Scientist: The target is a DUF465 domain-containing protein from Candidatus Tectomicrobia, with this sequence: MLDGIDTALIERAQQESDEFCQLLEAHQAYEAQLSAYDELSYLSEAQEVERKRLQKLKLQGKDRMVAILNQYQLSKS

The starting nanobody, numbered sequentially along its chain, is: EVQLVESGGGLVQPGGSLRLSCTASGMDFRLNVMGWYRQAPGNQRELAATISSTGVTSYADSVKGRFTISRDKNTVYLQMNSLKPEDTAVYYCHLVIFLGGGGIASYWGQGTQVTVSS

Structure prediction before any mutation:
């Protein structure tokens, strides 16, 4: 998800931003759940809605994490 | 406001069973993921199992077939069978709530010790 991003930057965000930590923890939950959906041969209507919402939330969370990391990158310079 | 109350840990012999429970209070649980993580001494905290609002479950390979996660509304359970010494850890209840407008909140319980030892 955050491949190619400086590990020191990620560690700084984890230490200094409660929002980043919550996004990262939520992302781990999204990934585990979405992987489970990939293994199911059938989803109920409610499960299809839930999967789509989790996919959207995962994308939104990734975008927000990148935005936070960019803030730390800029303050570094 | 949001609180997670865990119970069910303890000392058990290899091959034994324990059932953990965690009750969440102080919120509306329309869309959420609940789960259990564990942390053994000297290790990073790792995911053991998760369950969604619609009952979709996911397990770490190390516990698959031995642990069963289930939920009843705001309470999540972890049935741990065929326990091994390597399952010894502090087990943490985890809750992720999906707020309106795309926000999220993540909550952790205080942890409950599970010790598997002869």
């Amino acid at each position: 998800m955050l491949d190619g991003i400086d590990t020191a930057l990620i560690e700084r965000a984890q230490q200094e931003s409660d929002e980043f930590c919550q996004l990262l923890e939520a992302h781990q939950a999204y990934e585990a759940q979405l992987s489970a959906y990939d293994e199911l041969s059938y989803l109920s209507e409610a499960q299809e809605v839930e999967r789509k919402r989790l996919q959207k939330l995962k994308l939104q969370g990734k975008d927000r994490m990148v935005a936070i990391l960019n803030q730390y990158q800029l303050s570094k310079s | 406001e949001v609180q997670l109350v865990e119970s069910g840990g303890g000392l058990v012999q290899p091959g034994g069973s324990l059932r953990l429970s965690c009750t969440a209070s102080g919120m509306d649980f329309r869309l959420n993921v609940m789960g259990w993580y564990r942390q053994a001494p000297g290790n990073q905290r790792e995911l053991a199992a998760t369950i969604s609002s619609t009952g979709v479950t996911s397990y770490a390979d190390s516990v698959k077939g031995r642990f069963t996660i289930s939920r009843d509304k705001n309470t999540v359970y972890l049935q741990m069978n065929s326990l091994k010494p390597e399952d010894t850890a502090v087990y943490y209840c985890h809750l992720v709530i999906f707020l309106g407008g795309g926000g999220i909140a993540s909550y952790w319980g205080q942890g409950t010790q599970v010790t598997v030892s002869s």

All structures and binding effects here are computed predictions, not experimental measurements.

What does V56Y do? The binder's Val56, in CDR2, packs against the target's Tyr37, Leu40 and Gln47, and its backbone hydrogen-bonds to Gln33.

Colleague: It is predicted to diminish binding sharply, so Val56 stays. The variant has no reliable pose. Perhaps tyrosine's hydroxyl-tipped ring finds no suitable fit in these surroundings.

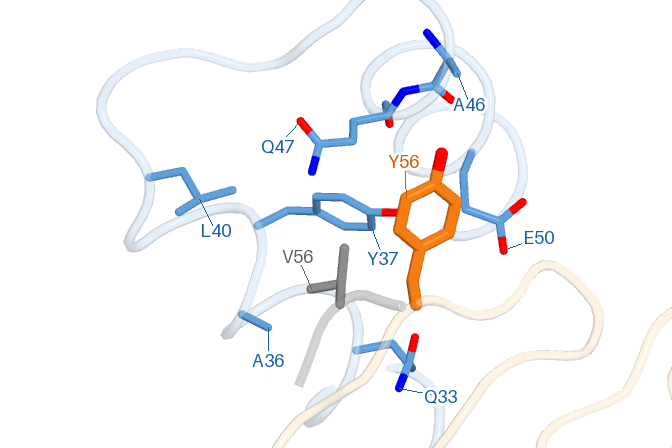
V56Y near the target's Tyr37, Leu40 and Gln47, with the old side chain gray, the new one orange and target residues blue. Each close-up shows one of several predicted models, with close polar atoms joined by dashes; only those that persist from model to model count as bonds in the text.

Scientist: What about V33I in CDR1, where the valine rests on the target's Ala29 and Gln33?

Colleague: Predicted affinity increases, and this variant becomes the parent, the design that further replacements build on. Ile33 keeps the same partners, although the binder's Ile104 loses touch with the target's Ala26. The extra methyl group probably fills the space against the helix more snugly.

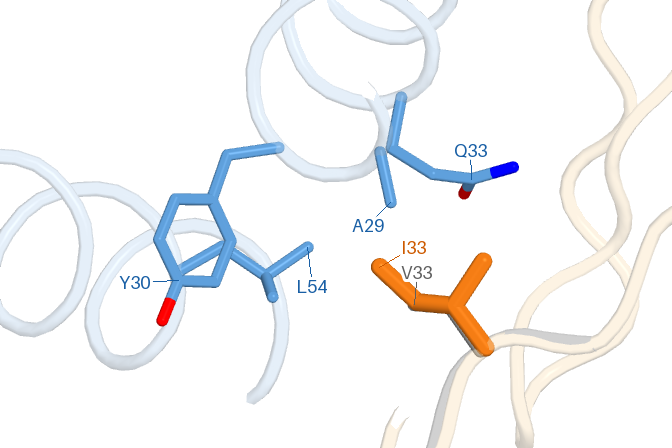
V33I beside the target's Ala29, Tyr30 and Gln33.

Scientist: In CDR2, Ser58 lies against the target's Ala32 and hydrogen-bonds to its backbone. How does S58A fare?

Colleague: Predicted affinity is essentially unchanged, and the parent keeps serine. Alanine still packs on Ala32 without the hydrogen bond, which suggests that this bond contributes little.

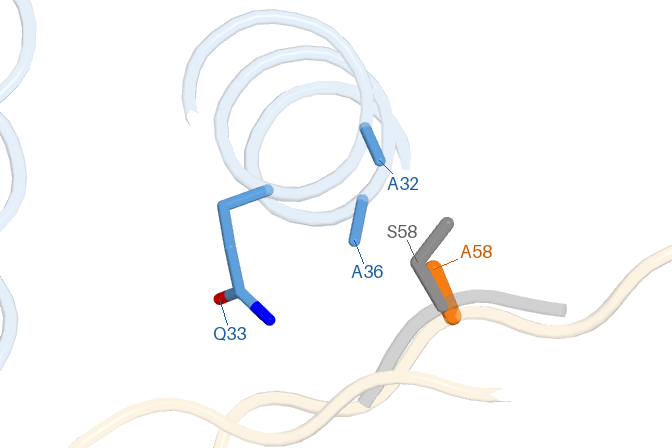
S58A with the target's Ala32, Gln33 and Ala36.

Scientist: And S52M? In the parent, this CDR2 serine hydrogen-bonds to the target's Glu50.

Colleague: That is predicted to destabilize the complex severely, and it is dropped. No dependable pose emerges. Methionine removes the hydroxyl and probably needs more room than this site offers.

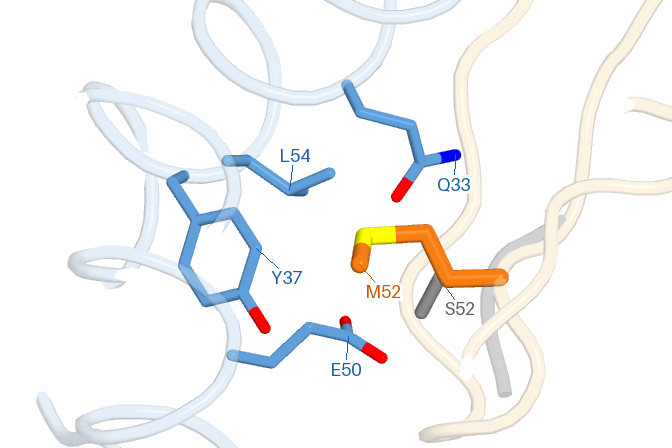
S52M laid onto the parent's pose, near the target's Gln33, Tyr37 and Glu50.

Scientist: Suppose S53P and I104K come together. The backbone of Ser53 in CDR2 hydrogen-bonds to the target's Glu50, while Ile104 in CDR3 packs on Gln22 and Leu23.

Colleague: Predicted affinity decreases steeply, with no convincing pose, so neither is kept. Proline lacks a backbone NH to donate, and lysine brings charge to a hydrophobic contact. Either could be responsible.

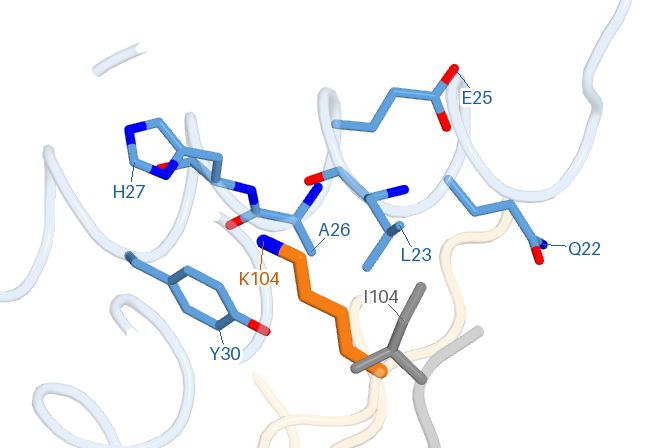
I104K laid onto the parent's pose, near the target's Gln22, Leu23 and Ala26.

Scientist: What happens with I33L and S53M? Ile33 sits on the target's Ala29 and Gln33, and Ser53 has that backbone bond to Glu50.

Colleague: The pair is predicted to diminish binding greatly, and the parent stands. The pose is too uncertain to read. Leucine's different branching might spoil the fit, or methionine might crowd the loop, but their effects cannot be separated.

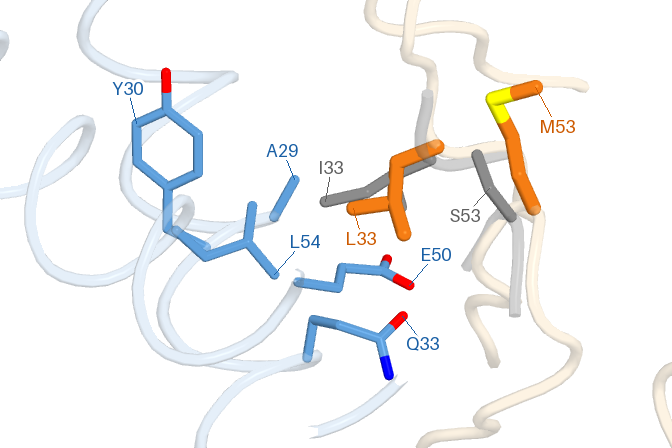
I33L and S53M with the target's Ala29, Gln33 and Glu50.

Scientist: Consider T54I with F98I. Thr54 in CDR2 hydrogen-bonds to the target's Tyr37 and Glu50, makes backbone bonds to Gln47 and Glu50, and packs on Ala46, Gln47 and Glu50. Phe98 in CDR3 lies against Tyr30, Leu54 and Leu57.

Colleague: Together they are predicted to stabilize the complex, and both enter the parent. Ile54 packs on the target's Gln47 and Glu50 without hydrogen bonds, and Ile98 retains only Leu57. Elsewhere, the binder's Ile33 gains the target's Tyr30, Ile104 regains Ala26, and Lys64 forms a salt bridge with Glu39. The binder's Leu31 and Ser53 lose their contacts with Glu50, and Val56 leaves Leu40. The interface may settle better overall, but neither replacement can be credited alone.

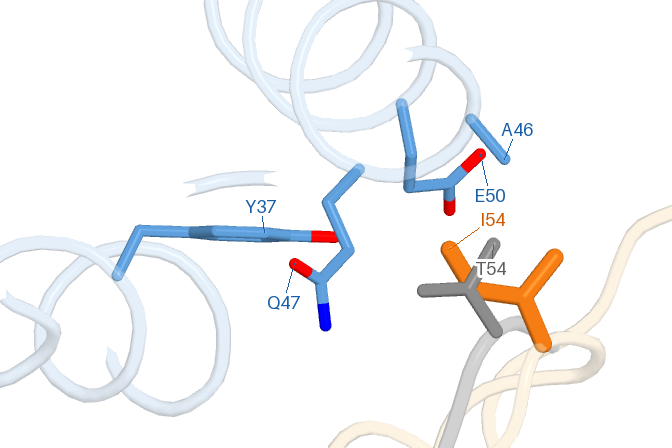
T54I among the target's Tyr37, Ala46, Gln47 and Glu50.

Scientist: How about T50D with V56L, both in CDR2? Thr50 hydrogen-bonds to the target's Gln33, as does the backbone of Val56, whose side chain packs on Tyr37.

Colleague: A large decrease in affinity is predicted, and both are discarded. There is no trustworthy pose. Burying aspartate's charge beside Gln33 could be costly, though leucine's shape may contribute too.

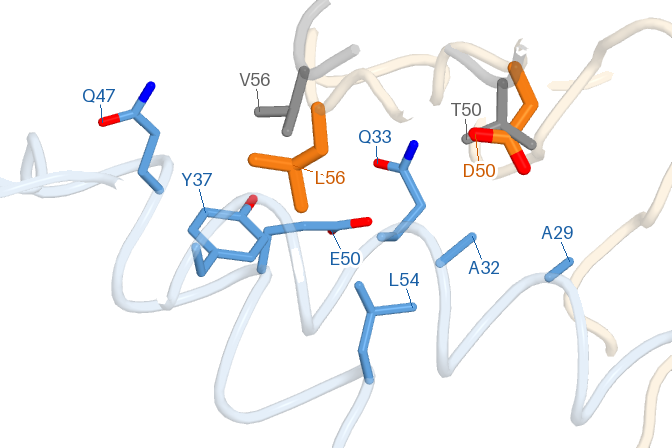
T50D and V56L laid onto the parent's pose, near the target's Gln33 and Tyr37.

Scientist: Take I54V with V96Y. Ile54 contacts the target's Gln47 and Glu50, and Val96 in CDR3 sits on Ala26.

Colleague: This variant is predicted to destabilize the complex markedly and is not retained. Val54 adds packing on the target's Ala46 and a backbone bond to Gln47, while Tyr96 hydrogen-bonds to Glu25 and packs on it and Ala29. But the pose shifts. Despite some gains elsewhere, the binder's Ile33 loses Ala29 and Tyr30, and Val56 loses its backbone bond to Gln33. The bulky tyrosine may displace the binder from those central contacts, although it is not tested alone.

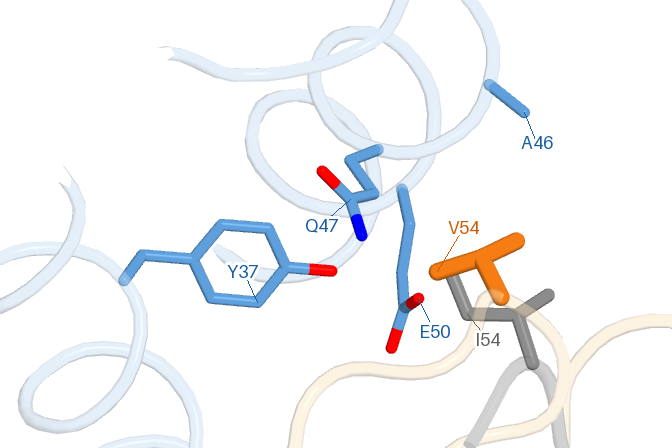
I54V near the target's Ala46, Gln47 and Glu50.

Scientist: Thr57 in CDR2 only grazes the target's Gln33 and Ala36. Does T57N matter?

Colleague: Predicted affinity decreases, so threonine remains. Asn57 just brushes Ala36, and such faint contacts do not explain the result.

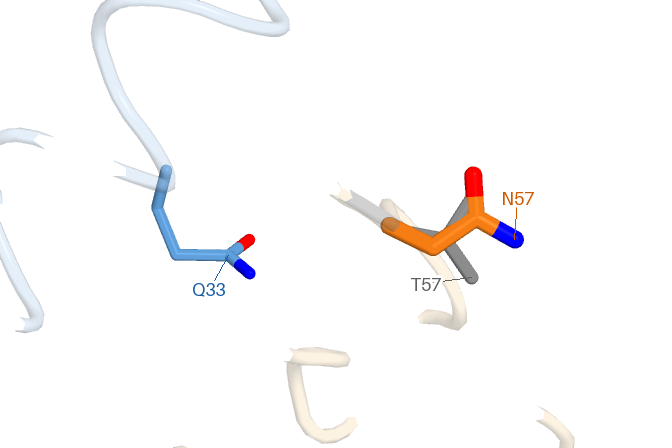
T57N near the target's Gln33.

Scientist: What about S52K? In this parent, Ser52 makes only light contact with the target's Gln33 and Glu50.

Colleague: It is predicted to diminish binding drastically and is set aside, with no credible pose. Lysine might seem a natural partner for Glu50, but as with methionine, a long side chain probably has too little room.

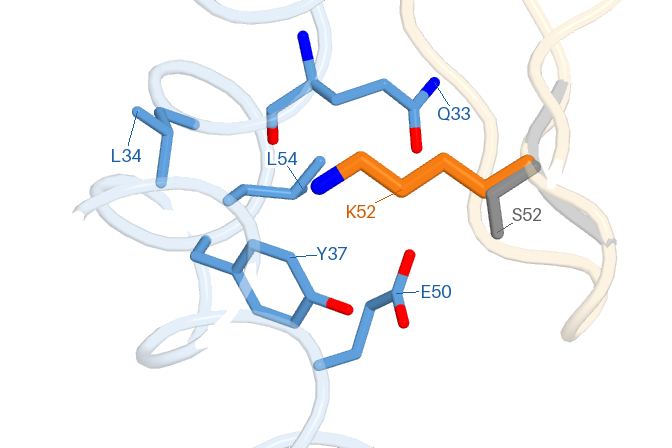
S52K laid onto the parent's pose, near the target's Gln33, Tyr37 and Glu50.

Scientist: And S52N combined with V56I? Ser52 skims the target's Gln33 and Glu50, while Val56 packs on Tyr37 and bonds to Gln33 through its backbone.

Colleague: The combination is predicted to destabilize the complex, so the parent is unchanged. Yet Asn52 packs on the target's Gln33 and hydrogen-bonds to it and Tyr37, and Ile56 adds Gln47 to valine's contacts. Those gains do not account for the outcome. Crowding at position 52 would fit its other variants, but isoleucine could share the blame.

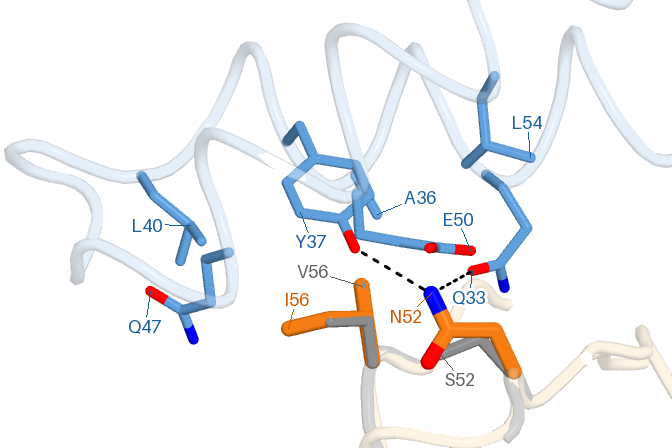
S52N and V56I with the target's Gln33, Tyr37 and Gln47.

Scientist: What does T57S do to that threonine's glancing contact with the target's Gln33 and Ala36?

Colleague: Predicted affinity holds about level, and Thr57 stays. Serine touches the same residues just as lightly, and the binder's Val56 picks up Gln47. Threonine's methyl group appears dispensable.

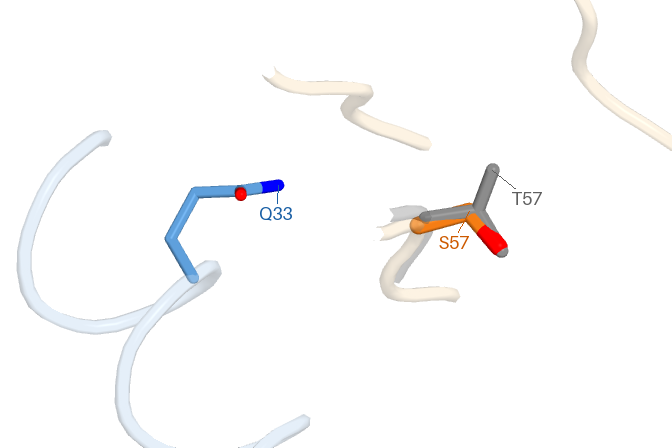
T57S beside the target's Gln33.

Scientist: How does V56F fare? The valine still packs on the target's Tyr37, with its backbone bonded to Gln33.

Colleague: It is predicted to boost binding, and Phe56 joins the parent. The backbone bond survives, and the ring spans the target's Ala36, Tyr37 and Leu40, probably covering this hydrophobic patch better than valine. Tyrosine's poor predicted binding here may reflect its hydroxyl, but it was placed in an earlier parent, so the comparison is imperfect.

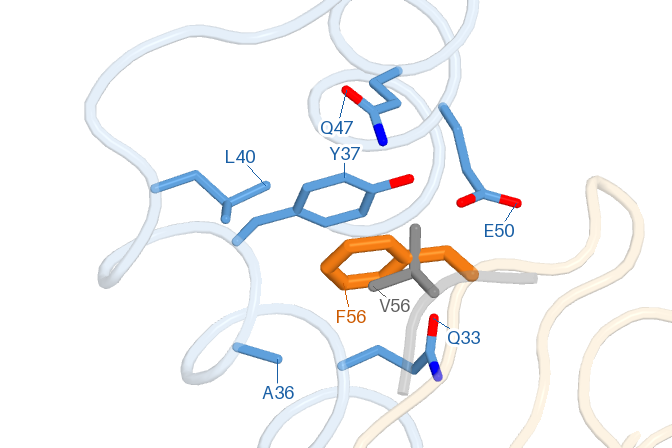
V56F with the target's Gln33, Ala36, Tyr37 and Leu40.

Scientist: In CDR3, Tyr107 scarcely reaches the target's Gln22. What about Y107F?

Colleague: No real change in affinity is predicted, and tyrosine is retained. Phe107 is equally peripheral, so the hydroxyl seems to matter little.

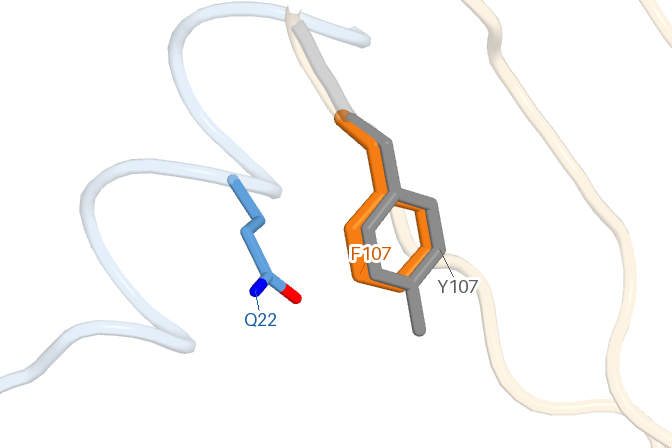
Y107F near the target's Gln22.

Scientist: And S58M, at the serine that hydrogen-bonds to the backbone of the target's Ala32?

Colleague: The complex is predicted to be about as stable as before, so Ser58 remains. Methionine trades the bond for packing on Ala32 and Ala36. Taken with the alanine variant, this suggests a tolerant position.

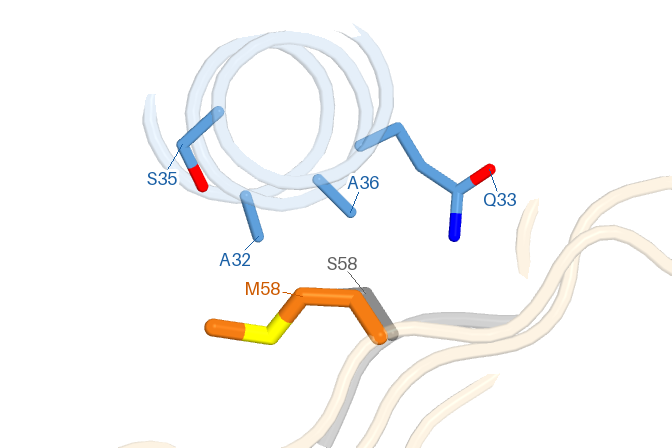
S58M alongside the target's Ala32 and Ala36.

Scientist: T57D puts a charge where threonine lightly touches the target's Gln33 and Ala36. What follows?

Colleague: Predicted binding stays much the same, and the replacement is not adopted. Asp57 hardly meets those residues either, so its charge probably stays in solvent. Why the similarly sized asparagine fared worse, in an earlier parent, is unclear.

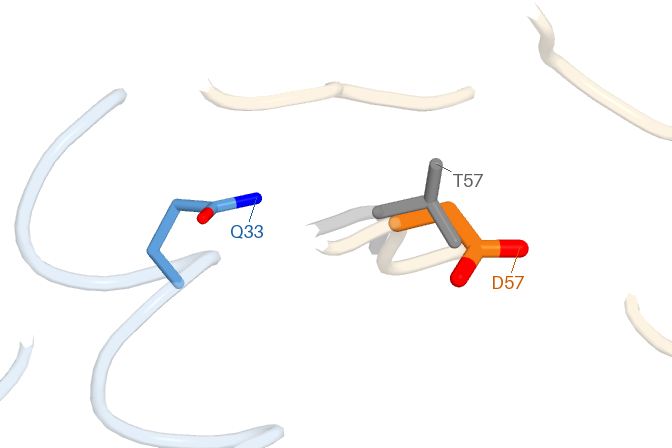
T57D near the target's Gln33.

Scientist: What about F56L? The ring covers the target's Ala36, Tyr37 and Leu40, and the backbone bonds to Gln33.

Colleague: Predicted affinity decreases, and phenylalanine stays. Leu56 keeps the backbone bond and packs on the target's Gln33, Ala36 and Tyr37, but misses Leu40. Phenylalanine's reach and flat face probably suit the patch better.

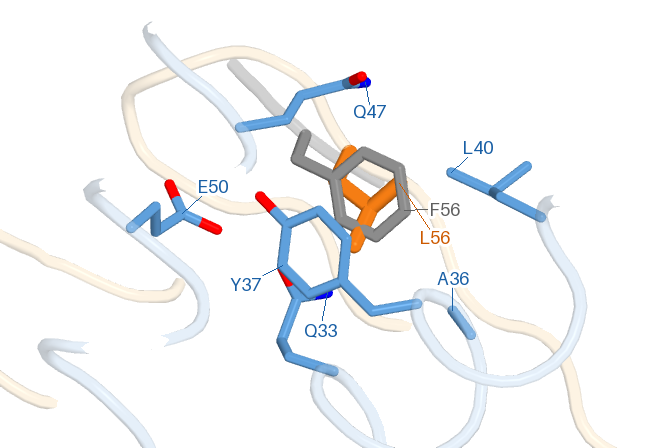
F56L with the target's Gln33, Ala36, Tyr37 and Leu40.

Scientist: Which design is best overall?

Colleague: The one carrying V33I, T54I, V56F and F98I. Its modelled interface is confident, and its predicted affinity increases greatly over the start. Its sequence is: EVQLVESGGGLVQPGGSLRLSCTASGMDFRLNIMGWYRQAPGNQRELAATISSIGFTSYADSVKGRFTISRDKNTVYLQMNSLKPEDTAVYYCHLVIILGGGGIASYWGQGTQVTVSS

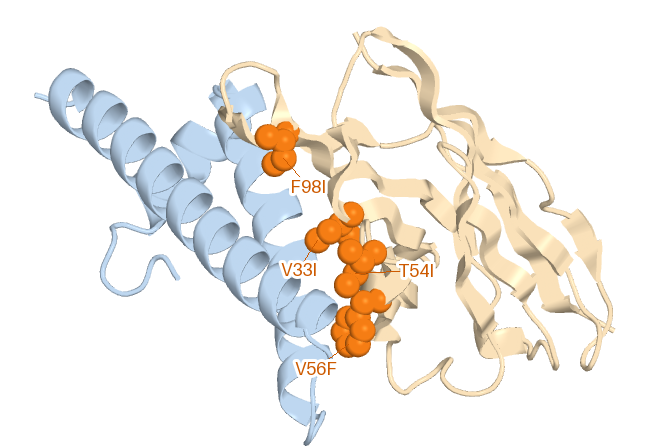
The whole final complex, with the target pale blue, the binder pale orange and side chains that differ from the start as orange spheres.

Scientist: So what does this target want from a binder?

Colleague: The predictions favor hydrophobic side chains fitted to its helices, supported by hydrogen bonds. The clearest preferences are isoleucine at binder position 33, against the target's Ala29, Tyr30 and Gln33, and phenylalanine at 56, across Ala36, Tyr37 and Leu40. Isoleucines at 54 and 98 are favored as a pair, the first meeting the target's Ala46, Gln47 and Glu50, the second Leu57. The binder's Val96 covers Ala26, and Ile104 lies against Leu23, Tyr30, Leu57 and Gln60.

On the polar side, the binder's Thr50 and the backbone of Phe56 bond to the target's Gln33, and a small Ser52 bonds to Glu50. The binder's Ser106 and Trp108 bond to Glu25, though neither was varied. Positions 58 and 107 tolerate the replacements tried, without predicted gain, and 57 accepts serine or aspartate.

The predictions argue against long side chains at binder position 52, tyrosine or leucine at 56, and asparagine at 57. Aspartate at 50, lysine at 104, proline or methionine at 53, leucine at 33 and tyrosine at 96 are also suspect, but each appears only alongside another replacement. Extra contacts alone do not ensure higher predicted affinity, especially when the packing around the target's Ala29, Tyr30 and Gln33 is disturbed.